# Tuning a minibinder against a bacterial S24/S26 peptidase domain protein

The starting design is a 69-residue minibinder that meets its target, a bacterial Peptidase S24/S26A/S26B/S26C domain-containing protein, with its strands, a helix and a long tail.

Target sequence: MRVNYSYFIKNIINNKDITVFSDENTTSMNPFIVGKVKLIVSNCRMSDLKIGDICVIIFDTGELVCHRIIFCSENQIVTKGDNGLHYDWATYKKDLVGKVKKIFYDSYYLDMENSRNCLLNIIMVVLSKLKITKKQYINLYQKIKNNIIFFLQKIITKLYKKSLIN

Starting binder: MKDGFYLITRQGDYVYYKSAKTKKFYRKRVGEGRSNAKPFDLKDASFEELAAILIYALFKDEDFFLEED

Folding the sequences together gives this model.
Amino acid sequence: MRVNYSYFIKNIINNKDITVFSDENTTSMNPFIVGKVKLIVSNCRMSDLKIGDICVIIFDTGELVCHRIIFCSENQIVTKGDNGLHYDWATYKKDLVGKVKKIFYDSYYLDMENSRNCLLNIIMVVLSKLKITKKQYINLYQKIKNNIIFFLQKIITKLYKKSLIN
Amino acid sequence: MKDGFYLITRQGDYVYYKSAKTKKFYRKRVGEGRSNAKPFDLKDASFEELAAILIYALFKDEDFFLEED
């Protein structure tokens, strides 16, 4: 859903990475991102983005949101939280903060540009899209299905290549 | 669907389509009109292209992302 940040994003367009912290109260990227993590976000062009990438975008509420790309068109991307039931509004270049390059936990980080992790990102798109519903209320069958998908997402998350912090 | 094509995805500098009539795949360069889309054979596809086509086939998002095309 939403990711609060500790930095104001002025002057980042000069190709410097920025640091953003997740809001520990949101669960929209569970189980892939659980709790508070540090995100390294790189400014990028739309053409640098692909299905499965994780990016930071500005919602119409003005909040920064960290979600996964599930669709790309010529001028738009569509994102979705891995744990959500609905995808987000389409995002244009002006609302794109950047691509998440690294995700830091206490003792390790994930390099999102690593080829193994890129492959797992594709699998996560499939799992995330299996949760999509057009209904405002989900029935018992959908709840059970989503629990199974959540378990599969946990397994896939454990397969991401961890890099040591040093 | 627009003009007989279903939009699959954009990957890098290309936009990918499926013909509603022939069921064959096509691609065009970003910035070109859909009439410039050329046939695209799956045997020539990269892993990323195949992944995008598979995701499209599994979910059949034919009307879900039509606002651009």
């Amino acid at each position: 859903m939403r990711v609060n940040y500790s930095y104001f994003i002025k002057n980042i367009i000069n190709n410097k990475d920025i640091t953003v912290f997740s809001d520990e109260n949101t669960t929209s990227m569970n189980p892939f991102i659980v709790g508070k993590v540090k995100l390294i976000v790189s400014n990028c062009r739309m053409s640098d983005l692909k299905i499965g990438d994780i990016c930071v975008i500005i919602f119409d509420t003005g909040e920064l949101v960290c979600h996964r790309i599930i669709f790309c068109s010529e001028n738009q991307i569509v994102t979705k939280g891995d744990n959500g039931l609905h995808y987000d509004w389409a995002t244009y270049k002006k609302d794109l903060v950047g691509k998440v390059k690294k995700i830091f936990y206490d003792s390790y980080y994930l390099d999102m540009e690593n080829s193994r992790n890129c492959l797992l990102n594709i699998i996560m798109v499939v799992l995330s899209k299996l949760k999509i519903t057009k209904k405002q209320y989900i029935n018992l069958y959908q709840k059970i299905k989503n629990n199974i998908i959540f378990f599969l997402q946990k397994i896939i998350t454990k397969l991401y290549k961890k890099s040591l912090i040093n | 669907m627009k003009d007989g094509f279903y939009l699959i995805t954009r990957q890098g500098d290309y936009v990918y389509y499926k013909s509603a009539k022939t069921k064959k795949f096509y691609r065009k360069r970003v910035g070109e009109g859909r009439s410039n889309a050329k046939p695209f054979d799956l045997k020539d596809a990269s892993f990323e292209e195949l992944a995008a086509i598979l995701i499209y086939a599994l979910f059949k998002d034919e009307d879900f992302f039509l606002e651009e095309d």

On the strand side, the binder's Arg10 hydrogen-bonds to the target's backbone, while its Val15, Lys28, Val30 and Gly31 gather around target Glu74. The binder's Phe47, Ala51, Ile55 and Phe59 follow a target helix from Leu119 to Leu130, and Phe64 in the tail rests on target Tyr87.

All structures and binding effects here are computed, and none has been tested by experiment. Each trial makes its substitutions in the best design so far and is compared with it.

## Glu48Asn and Glu68Asp

What comes of shortening two glutamates? Helix residue Glu48 lies against target Lys50, and tail residue Glu68 has no lasting partner. Computed binding goes up, and both substitutions are kept. Asn48 still meets Lys50 and Asp68 stays free, so the contacts do not explain the gain.

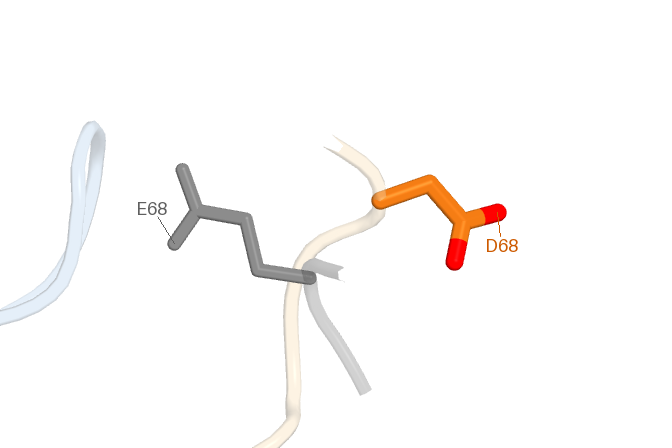
Glu68Asp, with the old binder overlaid on the new pose and no target residue near enough to draw; close-ups show old side chains in gray, new ones in orange and target residues in blue. Dashes in these pictures mark polar contacts in a single prediction; the text counts only contacts that most of the models share.

## Gln11Asn and Leu66Ile

Do two conservative swaps register? Gln11, on the first strand, grazes target Lys50, and Leu66, in the tail, leans on target Gln76. Predicted affinity is essentially unchanged, and neither is adopted. Asn11 remains peripheral, while Ile66 adds contact with target Phe71 and Val78 to no evident benefit.

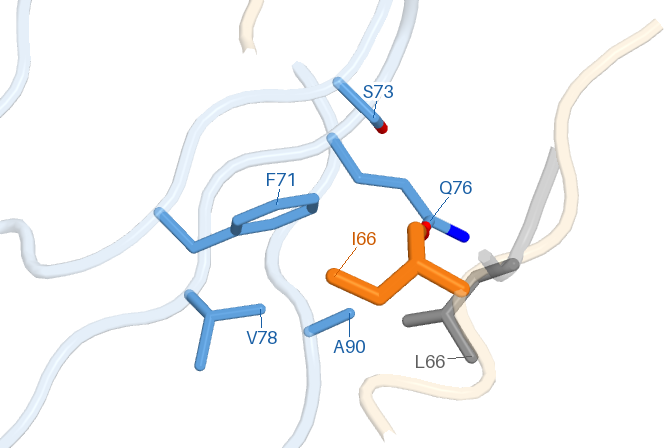
Leu66Ile beside target Phe71, Ser73, Gln76, Val78 and Ala90.

## Thr9Leu and Asp63Glu

How do longer side chains fare? Strand residue Thr9 brushes target Ile51 and Cys72, and tail residue Asp63 forms a salt bridge with target Lys134. The pair ranks far lower in the prediction. Glu63 keeps the bridge, but Leu9 makes only glancing contact and the binder's Leu7 leaves target Phe71. Leucine may be too bulky here.

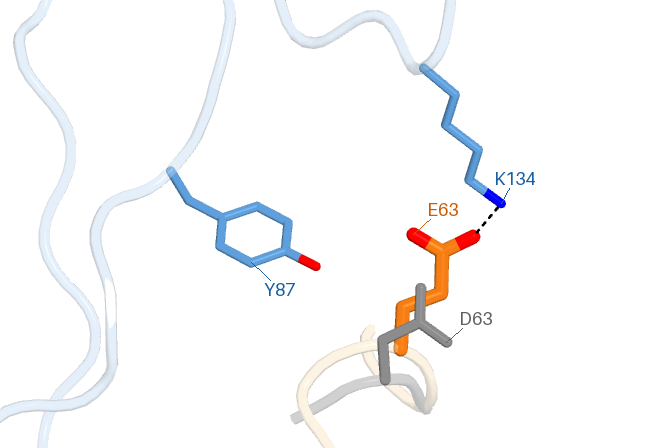
Asp63Glu with target Tyr87 and Lys134.

## Leu58Pro and Glu67Arg

What about a proline in the helix and a charge reversal in the tail? Leu58 sits against target Val126, while Glu67 has no regular partner. Predicted affinity falls steeply, and the variant cannot be placed reliably. Proline lacks the backbone NH a helix needs, making it a plausible culprit, though arginine may contribute.

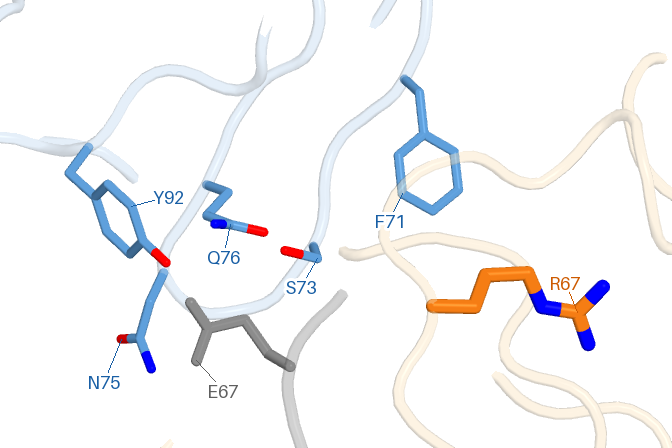
Glu67Arg, overlaid on the earlier pose, near target Phe71, Ser73, Asn75, Gln76 and Tyr92.

## Phe65Ile and Glu67Asp

What happens when two tail residues get smaller? Neither Phe65 nor Glu67 holds a consistent contact with the target. The pair is expected to enhance affinity and is carried forward. Ile65 settles against target Trp89, while Asp67 hydrogen-bonds to target Tyr92 and, through the backbone, Gln76. The smaller residues probably let the tail lie closer, though the credit cannot be divided.

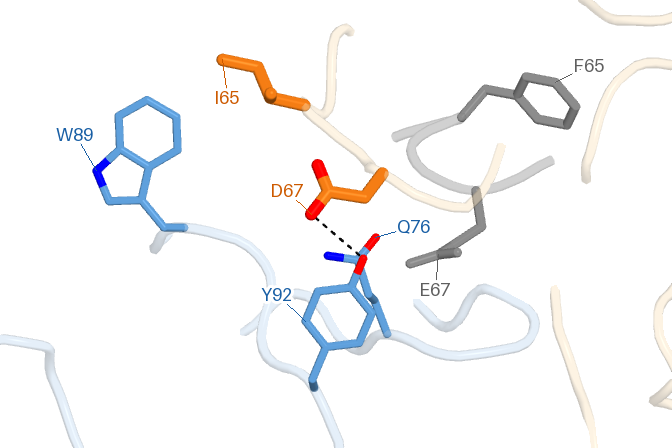
Phe65Ile and Glu67Asp with target Gln76, Trp89 and Tyr92, the old binder overlaid on the new pose.

## Asn48Glu and Phe59Tyr

What follows from restoring a glutamate and adding a hydroxyl? Asn48 touches target Lys50, and Phe59, just past the helix, covers target Val126, Lys129 and Leu130. Computed binding drops sharply. Glu48 loses Lys50, and Tyr59 hydrogen-bonds to the backbone of Lys129 and reaches target Ile132, abandoning Val126 and Leu130. The hydroxyl may draw the ring off its nonpolar seat.

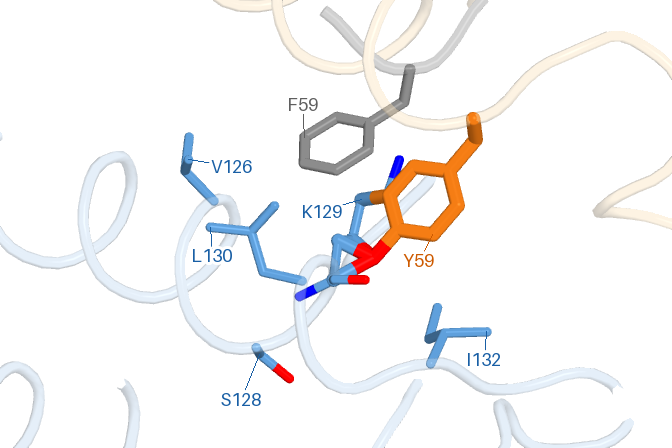
Phe59Tyr among target Val126, Ser128, Lys129, Leu130 and Ile132.

## Thr9Ile and Leu66Gln

What if the strand gets greasier and the tail more polar? Thr9 skims target Ile51 and Cys72, and Leu66 now rests on target Phe71 and Gln76. This variant comes out far behind in the prediction. Ile9 presses more firmly on the same neighbors, but Gln66 comes away from the target. Lost nonpolar contact in the tail, crowding at position 9, or both could be responsible.

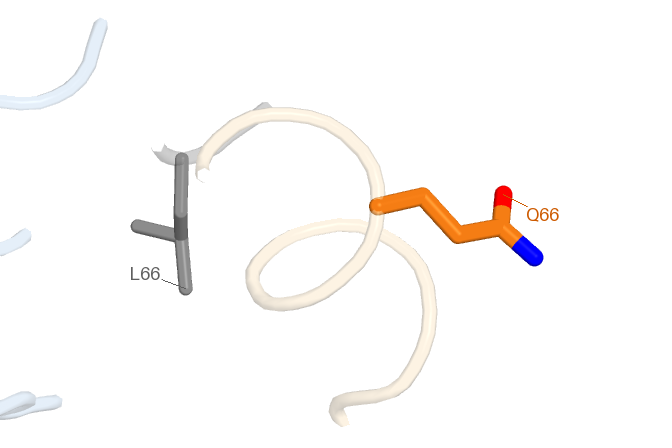
Leu66Gln, with the old binder overlaid on the new pose and no target residue within drawing range.

## Arg10Glu and Gly12Ala

How does the first strand take a reversed charge and a nearby methyl group? Arg10 hydrogen-bonds to the backbones of target Met46, Leu49, Cys72 and Ser73, and loop residue Gly12 just reaches target Ser47. Predicted affinity plunges, and no dependable pose emerges. Glutamate cannot donate hydrogen bonds to backbone carbonyls as arginine does, and target Glu74 may repel it. Alanine could also strain the turn.

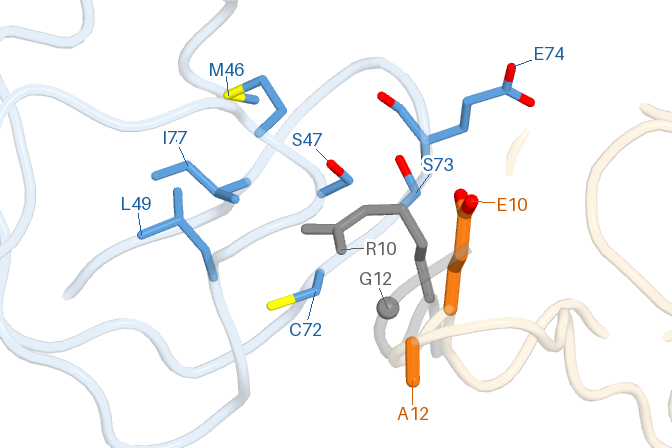
Arg10Glu and Gly12Ala with target Met46, Ser47, Leu49, Cys72, Ser73, Glu74 and Ile77.

## Thr9Ser and Glu62Asp

Does removing a carbon from each of two residues matter? Thr9 lightly touches target Ile51 and Cys72, and tail residue Glu62 pairs with target Lys129. Predicted affinity rises, making this the best design so far. Ser9 stays in light contact, Asp62 keeps the salt bridge, and the binder's Asp63 gains a hydrogen bond to target Tyr87. Either shorter side chain might permit a closer fit.

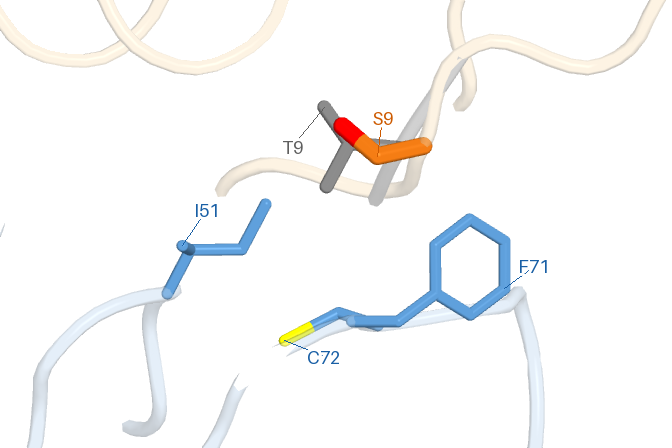
Thr9Ser beside target Ile51, Phe71 and Cys72.

## Lys28His and Phe59Leu

Can histidine and leucine fill these roles? Lys28, on the third strand, forms a salt bridge with target Glu74, and Phe59 spans target Val126, Lys129 and Leu130. The modeled variant ranks much lower. His28, shorter and mostly neutral, loses the bridge, and Leu59 falls short of Leu130. Both losses probably count.

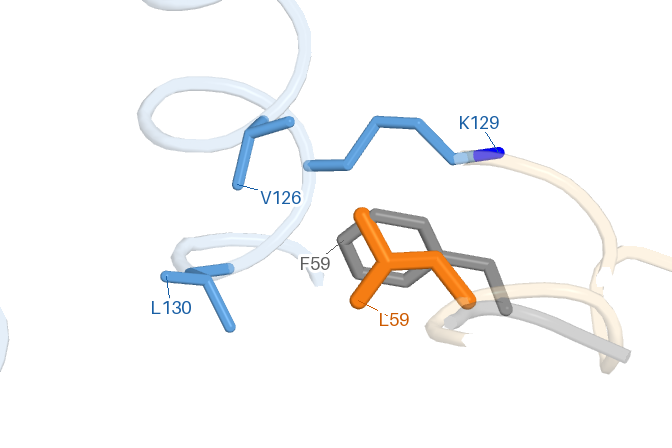
Phe59Leu with target Val126, Lys129 and Leu130.

## Ile8Met and Phe64Ile

Are these nonpolar side chains interchangeable? Strand residue Ile8 grazes target Phe71, while Phe64 now nestles among target Ile70, Phe71, Val78 and Tyr87. Computed binding goes down heavily. Met8 stays marginal, and Ile64 loses Ile70 and Val78, suggesting that this hollow needs a broad ring to fill it.

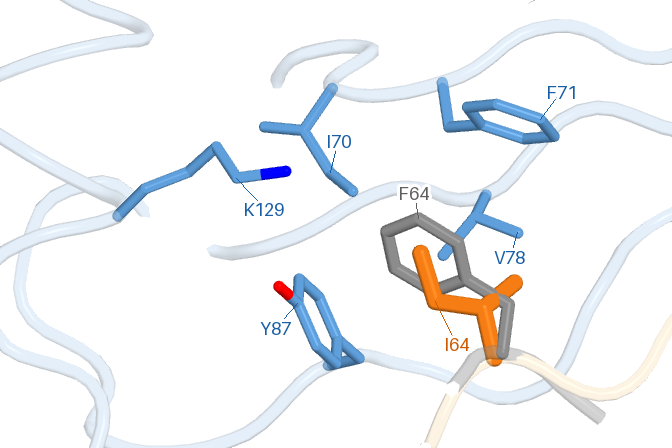
Phe64Ile among target Ile70, Phe71, Val78, Tyr87 and Lys129.

## Phe59Ala and Asp68Ile

What does trading away a ring and an acid do? Phe59 lies over target Val126, Lys129 and Leu130, and Asp68 by now hydrogen-bonds to target Ser73 and the backbone of Asn75. The pair is expected to reduce affinity greatly. Ala59 retains only Lys129, and Ile68, whose side chain cannot hydrogen-bond, drifts free. The tail likely loses support at both ends.

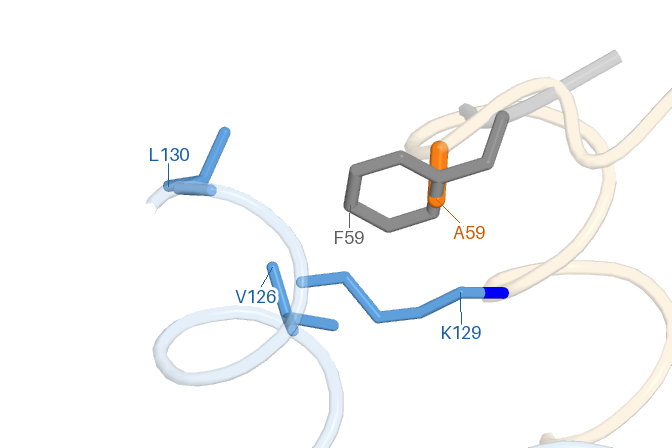
Phe59Ala with target Val126, Lys129 and Leu130.

## Gln11Arg and Phe64Lys

How are two new positive charges received? Gln11 brushes target Lys50 and Ile51, and Phe64 occupies the hollow between target Phe71 and Tyr87. The design falls far behind in the prediction. Arg11 lies against Lys50, but Lys64 leaves the hollow, and the binder's Ile65 loses target Trp89. A charge is presumably unwelcome in that nonpolar site, and the tail shifts.

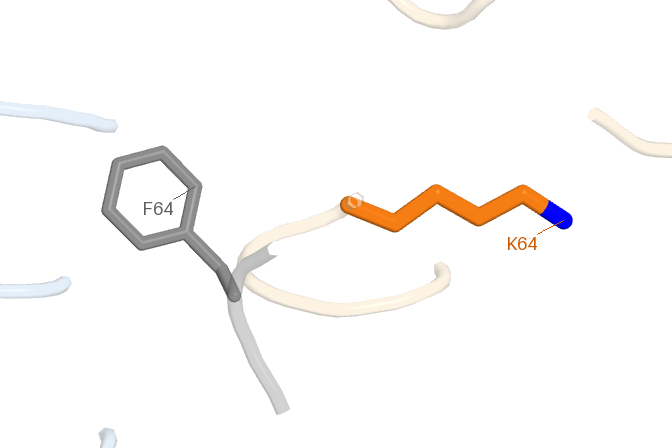
Phe64Lys, with the old binder overlaid on the new pose and no target residue close enough to show.

## Phe47Gln and Phe64Met

Can flexible chains replace two rings? Helix residue Phe47 contacts target Leu119 and Ile122, and Phe64 contacts target Ile70, Phe71, Val78 and Tyr87. Predicted affinity falls a long way. Polar Gln47 only skims Leu119, and Met64 keeps Phe71 alone. Neither seems able to cover the nonpolar surface as phenylalanine does.

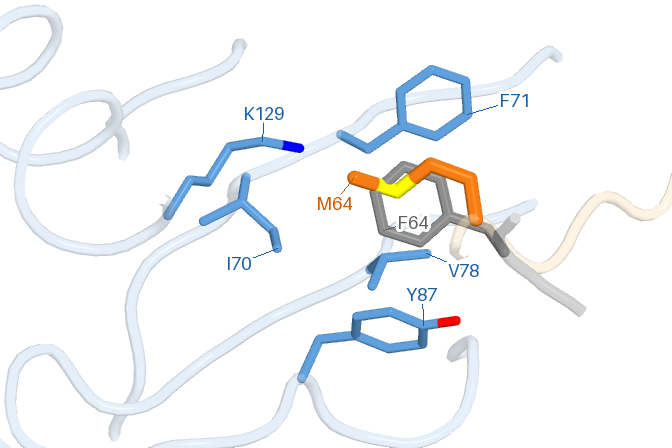
Phe64Met near target Ile70, Phe71, Val78, Tyr87 and Lys129.

## Leu7Phe and Ile8Leu

What does reshaping the first strand bring? Leu7 rests on target Phe71, which Ile8 only just reaches. The result ranks far lower in computed binding. Phe7 keeps Phe71 and adds target Ser73, and Leu8 remains marginal, but the binder's Val15 and Asp62 lose target Glu74 and Lys129, respectively. The larger ring may nudge the binder out of position.

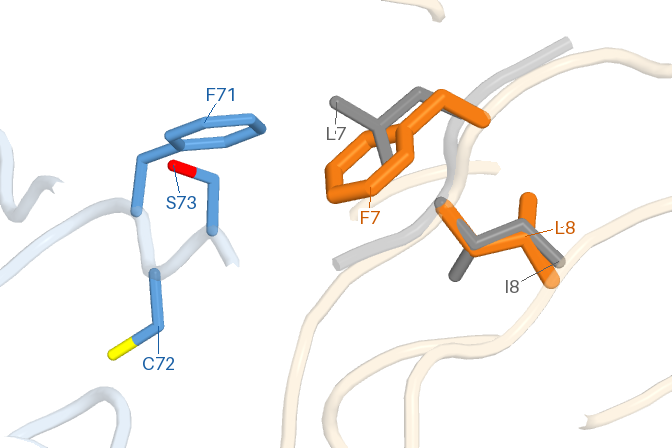
Leu7Phe and Ile8Leu beside target Phe71, Cys72 and Ser73.

## Gly31Asp and Asp67Asn

What if one acid is added and another neutralized? Loop residue Gly31 makes a backbone hydrogen bond to target Glu74, and Asp67 bonds to target Gln76 and Tyr92. Computed binding goes down. Asp31 loses its bond, perhaps through repulsion from Glu74. Asn67 keeps the backbone link to Gln76 but loses Tyr92, possibly because an amide is a weaker acceptor than a carboxylate.

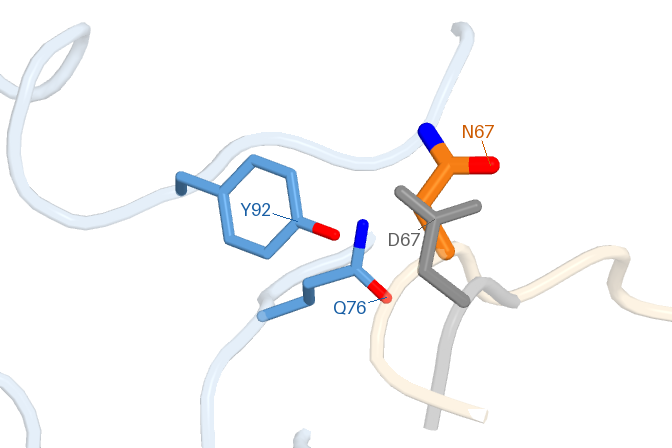
Asp67Asn with target Gln76 and Tyr92.

## Val30Lys and Gly31Tyr

How does this loop handle larger residues? Val30 leans on target Glu74, and Gly31 bonds to it through the backbone. Predicted affinity drops steeply, with the binder's placement left uncertain. Lysine might seem a natural partner for Glu74, but the added bulk may disrupt a loop that relies on glycine's small size and flexibility.

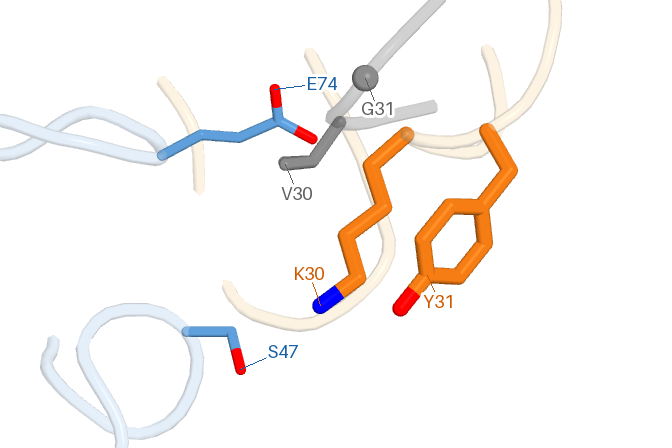
Val30Lys and Gly31Tyr near target Ser47 and Glu74.

## Ser9Lys and Val30Asn

What comes of a charge in the strand and an amide in the loop? Ser9 lightly touches target Ile51, Phe71 and Cys72, while Val30 adjoins target Glu74. The variant comes out far behind in the prediction and yields no trustworthy pose. Lysine may not fit where leucine and isoleucine also accompanied losses, though removing valine could matter too.

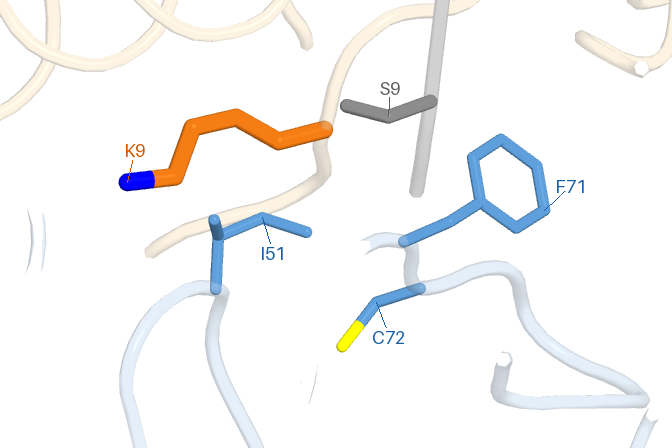
Ser9Lys beside target Ile51, Phe71 and Cys72.

## Ala52Lys and Asp63Ala

What happens when the helix gains a charge and the tail loses one? Ala52 grazes target Ile51, while Asp63 hydrogen-bonds to target Tyr87 and pairs with Lys134. Computed binding falls sharply. Ala63 gives up those bonds, and although Lys52 reaches Ile51, the helix loses contact with target Lys50, Ile122 and Val125. Lysine may be wedging the helix away as the tail loosens.

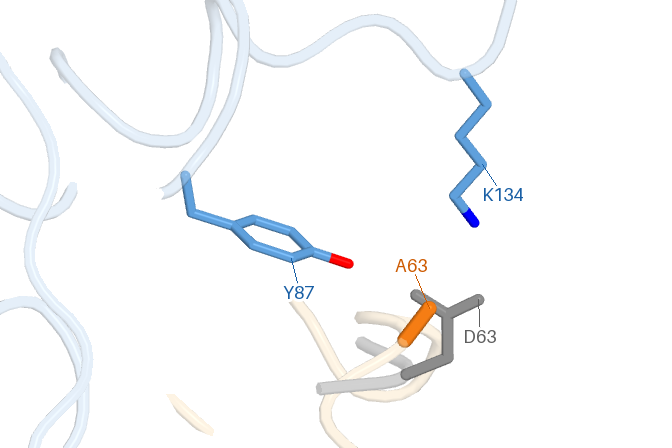
Asp63Ala with target Tyr87 and Lys134.

## What this target wants

The best design overall comes from the Thr9Ser and Glu62Asp trial and also carries Glu48Asn, Phe65Ile, Glu67Asp and Glu68Asp. It ranks far above the start in predicted binding, with a confidently modeled interface.

Final binder: MKDGFYLISRQGDYVYYKSAKTKKFYRKRVGEGRSNAKPFDLKDASFNELAAILIYALFKDDDFILDDD

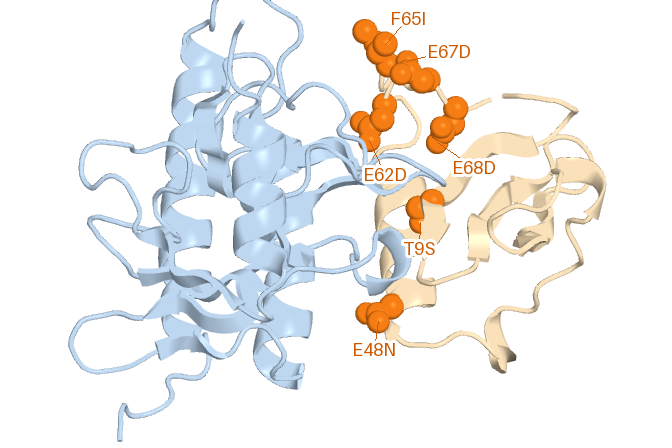
The final complex, with the target in pale blue, the binder in pale orange and side chains that differ from the start as orange spheres.

Because substitutions came in pairs, each positional preference is an inference. On the binder's strand side, the predictions favor Arg10 against the target backbone, a small residue at position 9 and leucine at 7. Around target Glu74, they favor the binder's positive Lys28 and compact Val30 and Gly31.

Along the target helix, they favor nonpolar cover from the binder's Phe47, Ala51, Ile55, Leu58 and Phe59, with neutral Asn48 beside target Lys50. In the tail, they favor Phe64 in the hollow by target Phe71 and Tyr87, followed by nonpolar Ile65 and Leu66. Short acids suit the rest: Asp62 and Asp63 for target Lys129 and Lys134, Asp67 for target Tyr92, and Asp68 for target Ser73 and Asn75.

The predictions argue against replacing the binder's Phe59 or Phe64, even with similar residues. They also disfavor bulk at positions 9, 31 and 52, new acids near target Glu74, proline in the helix, and removing the tail's hydrogen-bonding aspartates.